Mutating an antibody Fv against a Marinomonas nucleotidyltransferase-like protein

The target is a nucleotidyltransferase-like protein from Marinomonas, or possibly one domain of it: MIEADFGLTSAELEELDNIIQSFQEIESAMIFGSRAKGTFKSGSDIDIVISGKKVDHSVVIRLSNQLNEETTFPYFFDILDLDTIKSEAMLAHIAQYGRKIGNNS

The starting binder is an antibody Fv: VH: QVQLQQSGAELVRPGASVTLSCKASGYDFTEYSIHWVKQTPVHGLEWIGTIVPSADYIAYNQKFKGKAILTAGKSSSTAYMELRSLTSEDSAVYYCTGIQDYLAYWGQGTLVTVSA VL: DVVMTQTPLSLPVSLGDQASISCRSSQSLVDLFSVNPIHWYLQKPGQSPNLLIYKTSERFSGVPDRFSGSGSGTDFTLKISRVEAEDLGVYFCSQRVLLTLTFGGGTKLEIK

This is the structural model for those sequences.
């Protein structure tokens, strides 16, 4: 078994990155939350924050639906648009623990 | 009404330390960032660091690590910046500012003069 | 680290002239998790910086409509359609990426 990072395999991370890259509106994406912090349990959600000039609520819904309903991932994904985050505590968490998905934003 | 009230001017000797304060009012101090900014004629505005009291989060500009120490008193709604081992290069006006990503609220500035 | 470069450093004008100030980021600000992140400030002598334009193009309350901001990616511009005496001072651009700040070096708008 090859476990790459965040409790996901290399193959899972590659599939996740490919799905995100298929959304032209998404210019950057980051894993945060317990998966990025290393405090996750086997049932923990995968928290993803996305950003991009054309990212809006419809993009969030479409990505969430694809990741949660249209793949064989055994995980639940929570998707947030960076521009909608008003909590400075959440921004601090993302700044401290957040990790970019993929190597070329 | 949001207000950031800074402590008064400081005249200090080289090698000493000084602590500047920034008292916030008119909003929930613990939920928003306070940024500290240095201004000199040579370097313009330089970000020193940021504190988010509710998150116990502090970020520093690498240039100012070891020089500046940020703290906050949540019950007093006051942010503090200690400047250590002062030299003449630390002579500047220091601002606190926030709250959102566009910095609409600035303290009035605190002049620090380091002189033998 | 992101570098914000303002040009020109000094902009001598006559009253009534148009003025244009450029701010360039060393990296695309969207790629740095900062959507429409450029803010513009005017600092008059003896004062704290005052916000003029936020989120690239939005005028702050009380700012006259002769001020406008535009740009995207790495290139951003502040324009003053008709300079008045109260507009003189030093202009700064800034951006915020998560909880970090970067400022441009400033542009002094002054009378010829």
């Amino acid at each position: 078994m090859i476990e790459a990072d965040f409790g996901l395999t290399s193959a899972e991370l590659e599939e996740l990155d490919n799905i995100i890259q298929s959304f032209q509106e998404i210019e950057s994406a980051m894993i945060f939350g317990s998966r990025a912090k290393g405090t996750f349990k086997s049932g923990s959600d995968i928290d993803i924050v996305i950003s991009g000039k054309k990212v809006d609520h419809s993009v969030v819904i479409r990505l969430s639906n694809q990741l949660n309903e249209e793949t064989t991932f055994p995980y639940f994904f929570d998707i947030l648009d960076l521009d909608t985050i008003k909590s400075e505590a959440m921004l601090a968490h993302i700044a401290q623990y957040g990790r970019k998905i993929g190597n070329n934003s | 009404q949001v207000q950031l009230q800074q402590s008064g001017a400081e005249l200090v000797r080289p090698g000493a330390s000084v602590t500047l304060s920034c008292k916030a009012s008119g909003y929930d101090f613990t939920e928003y960032s306070i940024h500290w900014v240095k201004q000199t004629p040579v370097h313009g505005l330089e970000w020193i660091g940021t504190i988010v009291p509710s998150a116990d989060y502090i970020a520093y500009n690498q240039k100012f690590k070891g020089k500046a120490i940020l703290t906050a008193g949540k019950s007093s709604s006051t942010a503090y910046m200690e400047l250590r081992s002062l030299t003449s290069e630390d002579s500047a006006v220091y601002y606190c500012t926030g709250i959102q990503d566009y910095l609409a609220y600035w303290g009035q500035g605190t002049l620090v003069t380091v002189s033998a | 680290d992101v570098v914000m470069t303002q040009t020109p450093l000094s902009l001598p004008v006559s009253l009534g002239d148009q003025a244009s100030i450029s701010c360039r980021s060393s990296q695309s600000l969207v790629d740095l998790f900062s959507v429409n992140p450029i803010h513009w400030y005017l600092q008059k002598p003896g004062q704290s910086p005052n916000l003029l334009i936020y989120k690239t193009s939005e005028r702050f309350s009380g700012v006259p409509d002769r001020f406008s901001g535009s740009g995207s990616g790495t290139d951003f511009t502040l324009k003053i359609s008709r300079v008045e005496a109260e507009d003189l001072g030093v202009y700064f651009c800034s951006q915020r990426v998560l909880l970090t700040l970067t400022f441009g070096g400033g542009t002094k708008l002054e009378i010829k």

Binder residues carry H: for the heavy chain or L: for the light chain, and target residues have no prefix. Numbering runs sequentially along each chain. All structures and binding outcomes here are predictions, with no measurements behind them.

The site has a helical side and a side made mostly of strands. On the helical side, target E88 takes a hydrogen bond from H:S33, forms a salt bridge with L:R96 and rests against H:V52. Nearby, H:A55 meets A89, H:Y57 covers A92, A95 and Q96, L:L98 touches I94 and A95, and L:L99 touches L91 and A92.

On the strand side, L:F33 lies across S28, A29, M30, V49 and S51 and reaches helical L82, while L:V30 touches E27. Like charges approach each other where L:D31 faces E27 and where L:K55 faces K86. Each step mutates the best design so far, and only an improvement is carried forward.

Step 1 is H:A55S + H:Y57F, and predicted binding moves downward from the start. These CDR-H2 mutations add a hydroxyl beside A89 and remove one from the ring over A92, A95 and Q96. The variant cannot be placed confidently on the target, so its contacts offer no explanation. The starting design stays.

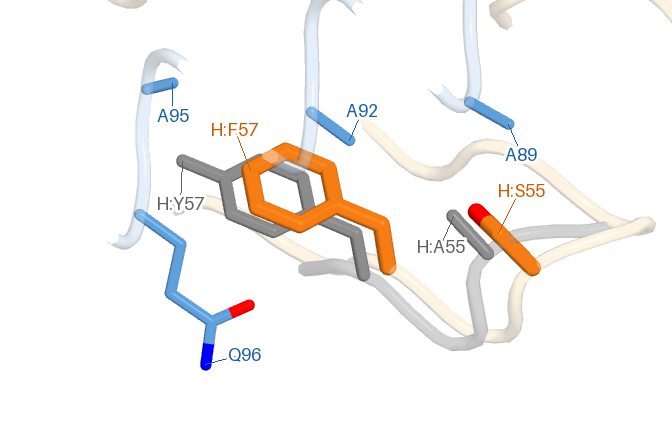
H:Y57F and H:A55S are laid onto the earlier pose beside A89, A92, A95 and Q96, with old side chains gray, new ones orange and target residues blue. The close-ups each come from a single predicted structure, whose polar contacts are dashed; a bond that most other predictions lack is treated as absent in the text.

Step 2 puts L:V30Y + L:D31K + L:F33I on the binder, and computed affinity increases. In CDR-L1, the tyrosine keeps the contact with E27 and extends to K53. The lysine removes a negative charge near E27 and makes a backbone hydrogen bond to K100. The smaller isoleucine holds S28, M30 and L82 but gives up A29, V49 and S51, while L:V35 gains contact with L82. Wider reach and less repulsion plausibly help, though no mutation is isolated. All three are kept.

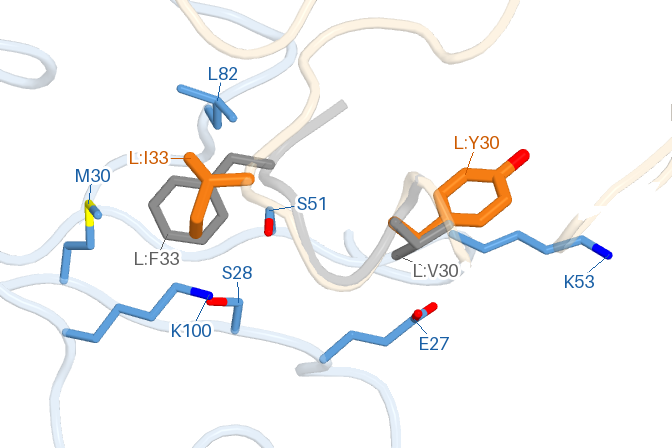
L:F33I and L:V30Y are shown with E27, S28, M30, S51, K53, L82 and K100.

If you make H:A55S + L:K31D + L:I33F in step 3, predicted binding stays about level. The phenylalanine recovers its broad footprint, but the aspartate again puts a negative charge near E27. The bond to K100 survives, as a backbone bond can when a side chain changes. H:S55 leaves A89 and only grazes A92, and L:L99 loses L91. Gains and losses may cancel, and the step 2 design stays.

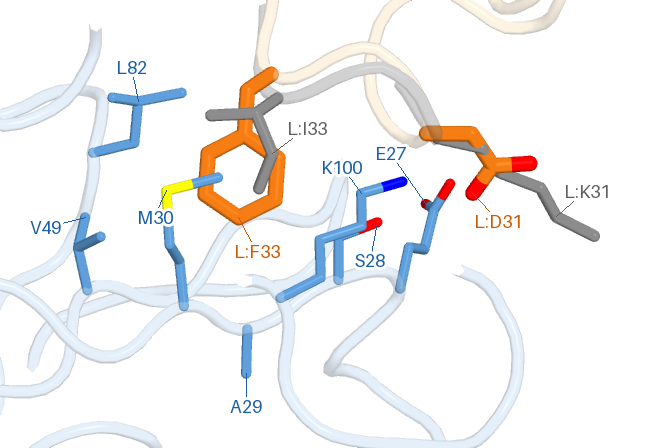
L:I33F and L:K31D are shown with E27, S28, A29, M30, V49, L82 and K100.

After H:V52P + L:N36P in step 4, modelled binding moves sharply downward. H:V52 had rested against E88, while L:N36 hardly reached D83. Proline restricts the backbone and removes its amide hydrogen, so either mutation could distort a binding loop, but there is no reliable structure to check. Both are dropped.

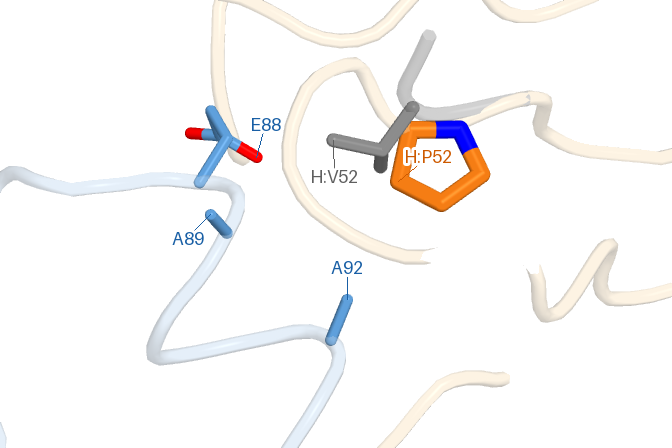
H:V52P is laid onto the earlier pose near E88, A89 and A92.

Step 5 tries H:Y32H + H:S33T + H:S54D, and predicted affinity decreases greatly. H:S33 had supplied a hydrogen bond to E88, while H:Y32 and H:S54 only brushed E88 and A89, respectively. The new arrangement is uncertain. Threonine's extra methyl might disturb that bond, or the aspartate might be repelled by nearby E88. The set is discarded.

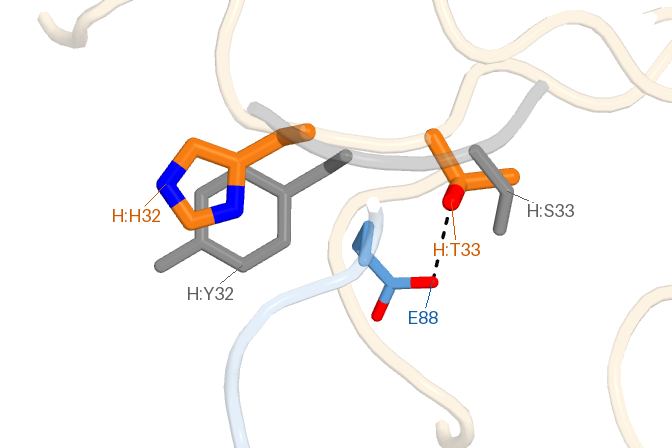
H:S33T and H:Y32H are shown beside E88.

Make H:E31D + L:L99I in step 6, and expected binding goes down. The first mutation shortens an acid at the fringe of E88. The second moves the branch point of a side chain that lay against L91 and A92. Both conserve chemistry, so shape may matter here, although no dependable pose shows how. Neither is kept.

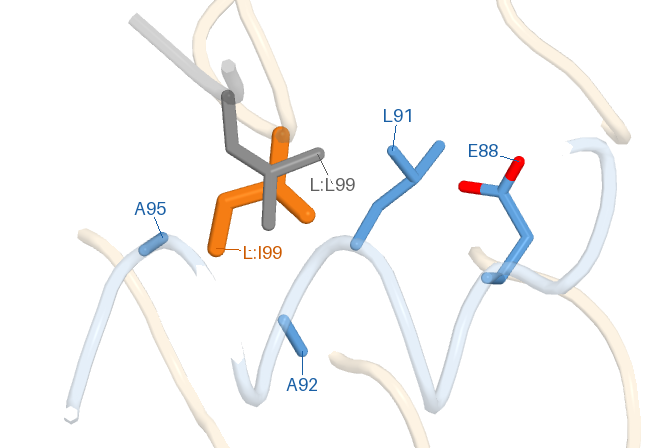
L:L99I is shown with E88, L91, A92 and A95.

With L:S34T + L:L99E in step 7, computed binding moves far downward. L:S34 had little contact with L82, whereas L:L99 covered nonpolar L91 and A92. Burying a carboxylate there, close to E88, would probably be costly. That remains an inference, since the variant has no convincing placement and two residues change. The step 2 design stands.

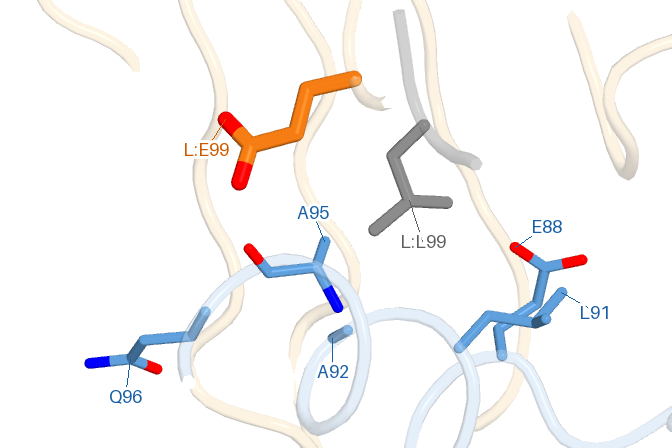
L:L99E is laid onto the earlier pose among E88, L91, A92, A95 and Q96.

Step 8 introduces H:A55S + H:Q100H + L:I33F, and predicted affinity increases. The phenylalanine regains A29, V49 and S51. H:S55 again only grazes A92, and H:H100 lacks even the glutamine's faint contact with E88. Elsewhere, L:S28 gains a hydrogen bond to E27, L:K31 settles against E27, and L:L99 trades L91 for A95. All three mutations are kept.

Step 3 shares two of these mutations yet shows no predicted gain. The difference therefore lies in having lysine rather than aspartate at L:31, in H:Q100H, or in both. The charge of E27 makes the lysine an appealing explanation.

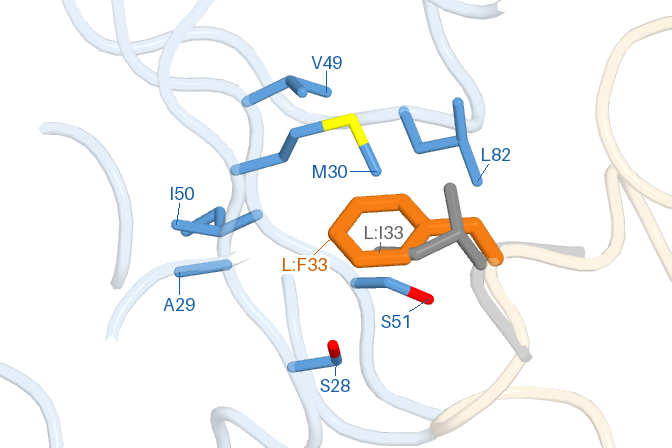
L:I33F is shown against S28, A29, M30, V49, I50, S51 and L82.

If you make H:S55V + L:Y30K in step 9, modelled binding goes down. The valine restores contact with A89. The tyrosine, however, had lain against E27, G52 and K53 with a backbone hydrogen bond to S51, and the lysine finds no lasting partner. L:S28 and L:K31 also let go of E27, and the bond to K100 disappears. This suggests that the ring helps seat the whole loop. The step 8 design stays.

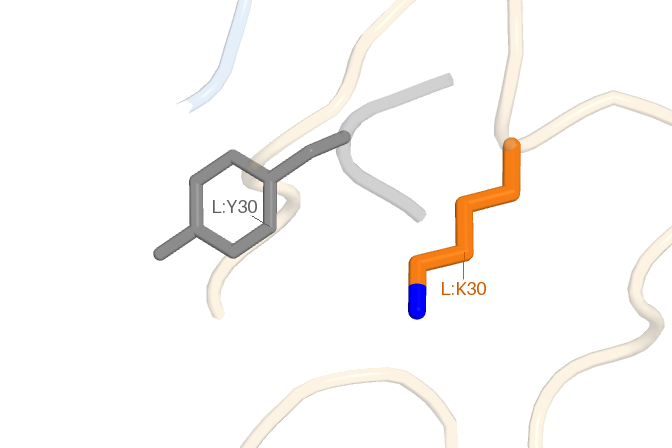
L:Y30K is shown with the old binder laid onto the new pose and no target residue close enough to draw.

Following H:E31S + H:S55R in step 10, predicted binding moves steeply downward. The old residues only skimmed E88 and A92, so there is little direct contact to lose. Arginine may be too bulky beside the helix, but the complex is too uncertain to confirm it. Both mutations are dropped.

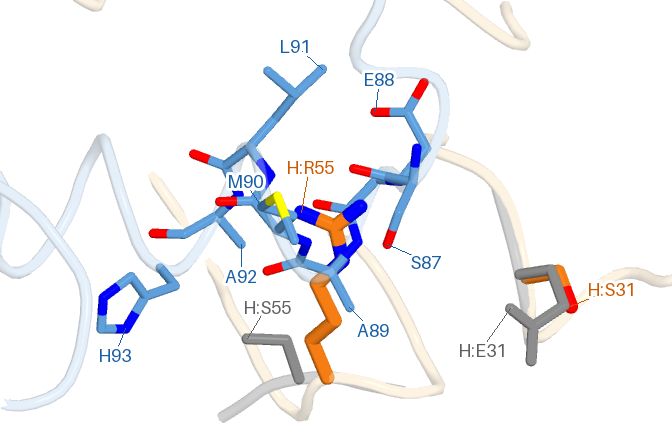
H:S55R and H:E31S are laid onto the earlier pose beside target residues S87 through H93.

Step 11 is the variant L:F33I + L:S34T, and computed affinity decreases greatly. It removes the ring spanning the patch around M30 and adds a methyl near L82 and D83, and no trustworthy pose results. Isoleucine at L:33 was part of the improvement in step 2, so it is not ruled out in every setting. L:S34T appears in large losses both here and in step 7, which makes it a suspect, though it is not tested alone. Neither is kept.

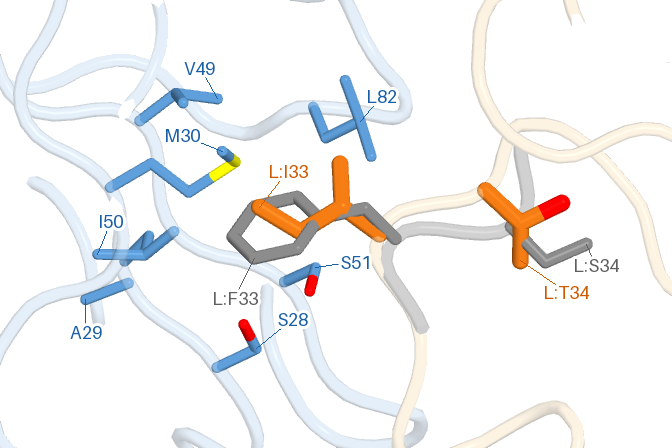
L:F33I and L:S34T are shown with S28, A29, M30, V49, S51 and L82.

Make L:L32I + L:P37G in step 12, and predicted binding goes up. Neither position touches the target consistently before or after, and L:F33 loses V49, so the contacts do not explain the gain. Replacing rigid proline with flexible glycine might let CDR-L1 sit more comfortably. Both mutations are carried forward.

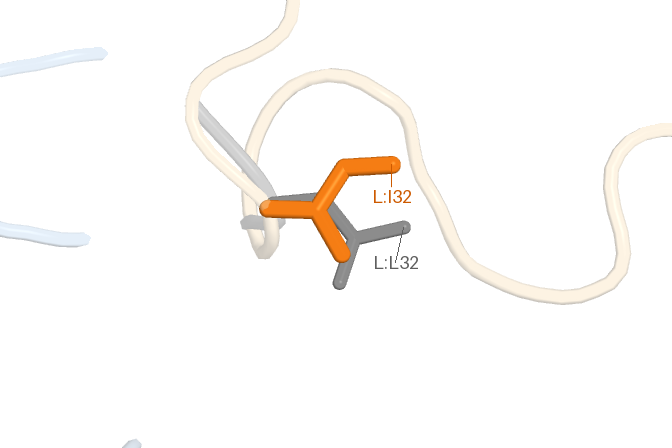
L:L32I is shown with no target residue near enough to draw.

After H:D101G + L:T100V in step 13, modelled binding moves upward. CDR-H3 loses an acidic side chain, and CDR-L3 swaps a hydroxyl for a methyl. Neither position holds the target in either form, and framework residue L:S72 loses a hydrogen bond to K53. The benefit is presumably indirect, perhaps through loop shape or overall charge. This becomes the best design so far.

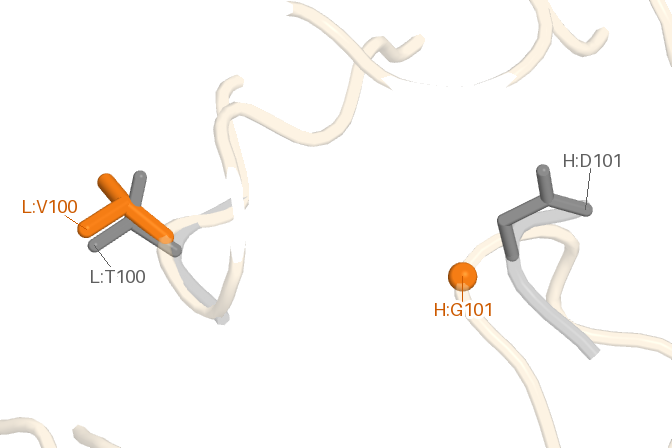
H:D101G and L:T100V are shown with no target residue within drawing range.

Step 14 places L:F33Y + L:N36E on the binder, and expected affinity decreases sharply. The tyrosine retains S28, M30, L82 and K100 but loses A29 and S51, suggesting that its hydroxyl fits poorly. L:N36 had made a backbone hydrogen bond to D83, whereas the glutamate lacks it and brings a negative charge close to E88. L:V35 gains D83, but L:K31 loses its hold on E27. Poorer packing and repulsion could both contribute, and the pair is discarded.

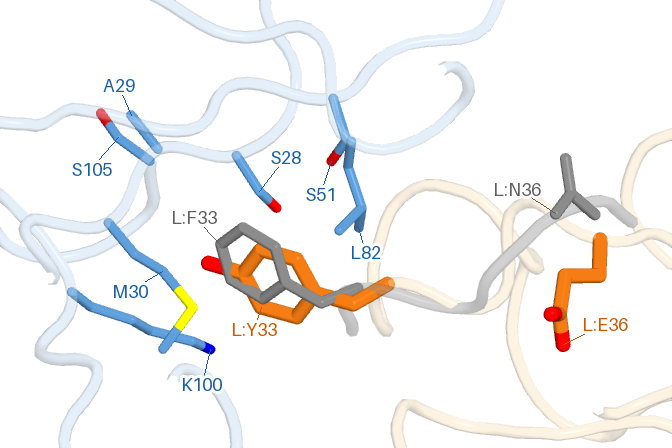
L:F33Y and L:N36E are shown with S28, A29, M30, S51, L82 and K100.

If you make H:Y57Q + L:Y30Q + L:K31Y in step 15, predicted binding goes far down. Flexible, polar glutamines replace the ring over A95 and Q96 and the ring over E27, G52 and K53. The lysine that lay against E27 and hydrogen-bonded to its backbone also goes. No reliable complex emerges, and the loss cannot be divided among the three. The step 13 design stays.

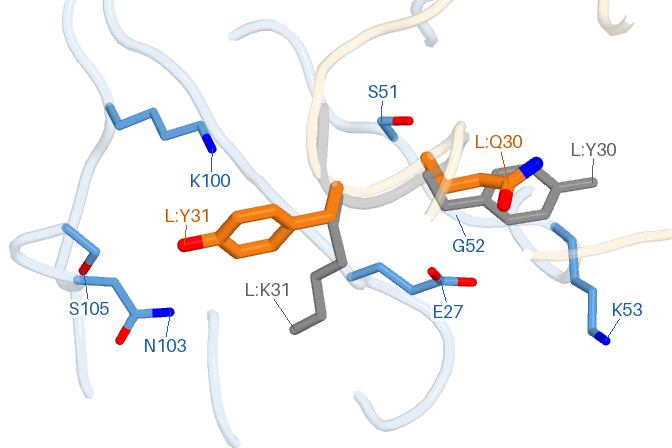
L:Y30Q and L:K31Y are shown with E27, S51, G52, K53 and K100.

With H:Y57D + L:R96S in step 16, computed binding moves strongly downward. Aspartate is short and charged, an unlikely substitute for a ring lying on A95 and Q96, and serine cannot reproduce the arginine's salt bridge to E88. Either loss could matter, though the new contacts are unresolved. Neither mutation is kept.

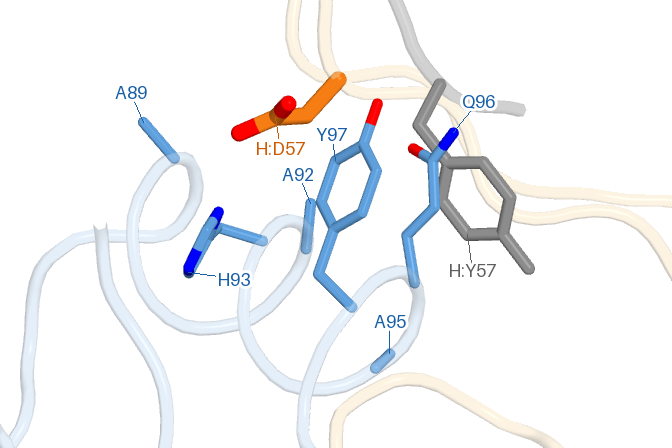
H:Y57D is shown with A89, A92, H93, A95, Q96 and Y97.

Step 17 tests H:Y57W + L:F33R, and predicted affinity decreases greatly. Tryptophan brings a larger ring to A95 and Q96, while arginine puts a charge where phenylalanine covered nonpolar A29, M30 and L82. Crowding and charge burial are plausible causes, but the variant cannot be positioned with confidence. Both are dropped.

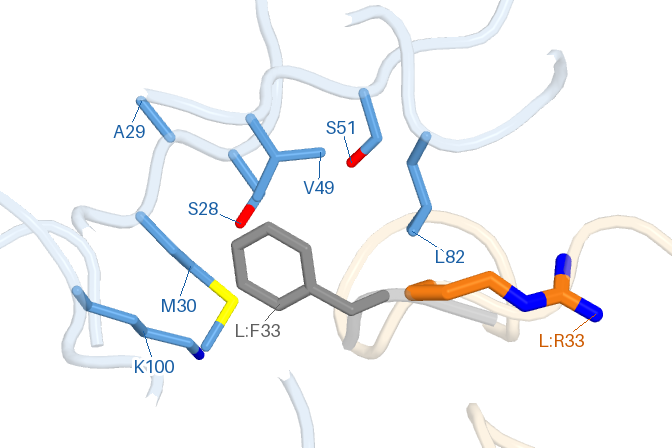
L:F33R is shown with S28, A29, M30, V49, S51, L82 and K100.

Make L:Y30M + L:R96K in step 18, and modelled binding goes down by a wide margin. Methionine lacks the flat face that tyrosine laid against E27, G52 and K53. Lysine keeps the positive charge but lacks arginine's forked hydrogen-bonding group, so charge alone may not satisfy E88. With no dependable structure, both readings are tentative, and the pair is discarded.

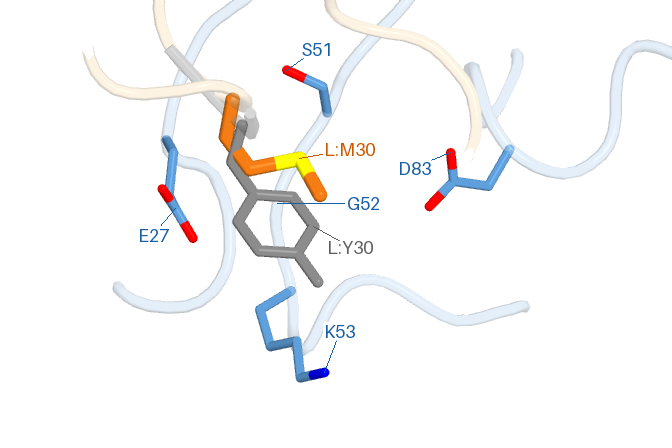
L:Y30M is shown with E27, S51, G52, K53 and D83.

The best design overall is the one from step 13: VH: QVQLQQSGAELVRPGASVTLSCKASGYDFTEYSIHWVKQTPVHGLEWIGTIVPSSDYIAYNQKFKGKAILTAGKSSSTAYMELRSLTSEDSAVYYCTGIHGYLAYWGQGTLVTVSA VL: DVVMTQTPLSLPVSLGDQASISCRSSQSLYKIFSVNGIHWYLQKPGQSPNLLIYKTSERFSGVPDRFSGSGSGTDFTLKISRVEAEDLGVYFCSQRVLLVLTFGGGTKLEIK

It differs from the start by H:A55S + H:Q100H + H:D101G + L:V30Y + L:D31K + L:L32I + L:P37G + L:T100V. It is predicted to bind far better than the starting design, and its modelled interface is moderately confident.

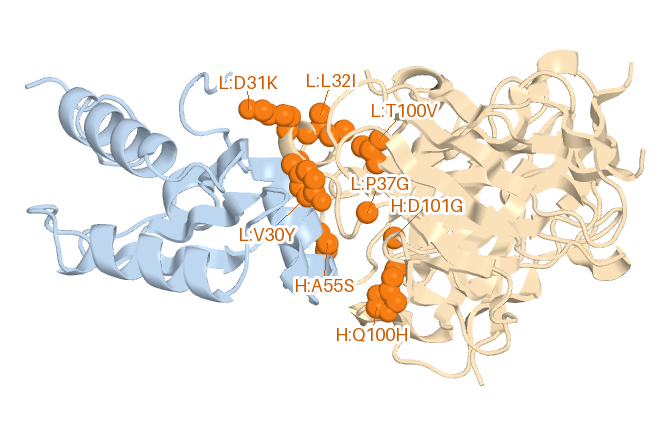
The whole final complex is shown with the target pale blue, the binder pale orange and the side chains that differ from the start as orange spheres.

On the strand side of this target, the predictions favor phenylalanine at L:33 over the patch around M30 and L82, tyrosine at L:30 against E27, G52 and K53, and lysine rather than an acid at L:31. L:V35 and L:N36 support these at L82 and D83. On the helical side, they favor surrounding E88 with the small hydroxyl of H:S33, the compact nonpolar H:V52 and the arginine L:R96. The ring of H:Y57 and the leucines L:L98 and L:L99 cover the helix face from L91 to Q96. Positions without steady target contact are also worth varying, since two predicted gains come from them alone.

The predictions disfavor acids near E27 or E88, charges at L:33 or L:99, prolines at H:52 and L:36, a bulky residue at H:55, threonine at L:34, and the tested replacements of H:Y57, L:Y30 and L:R96, even conservative ones. Every mutation is tried in combination, so each preference at a single position remains an inference.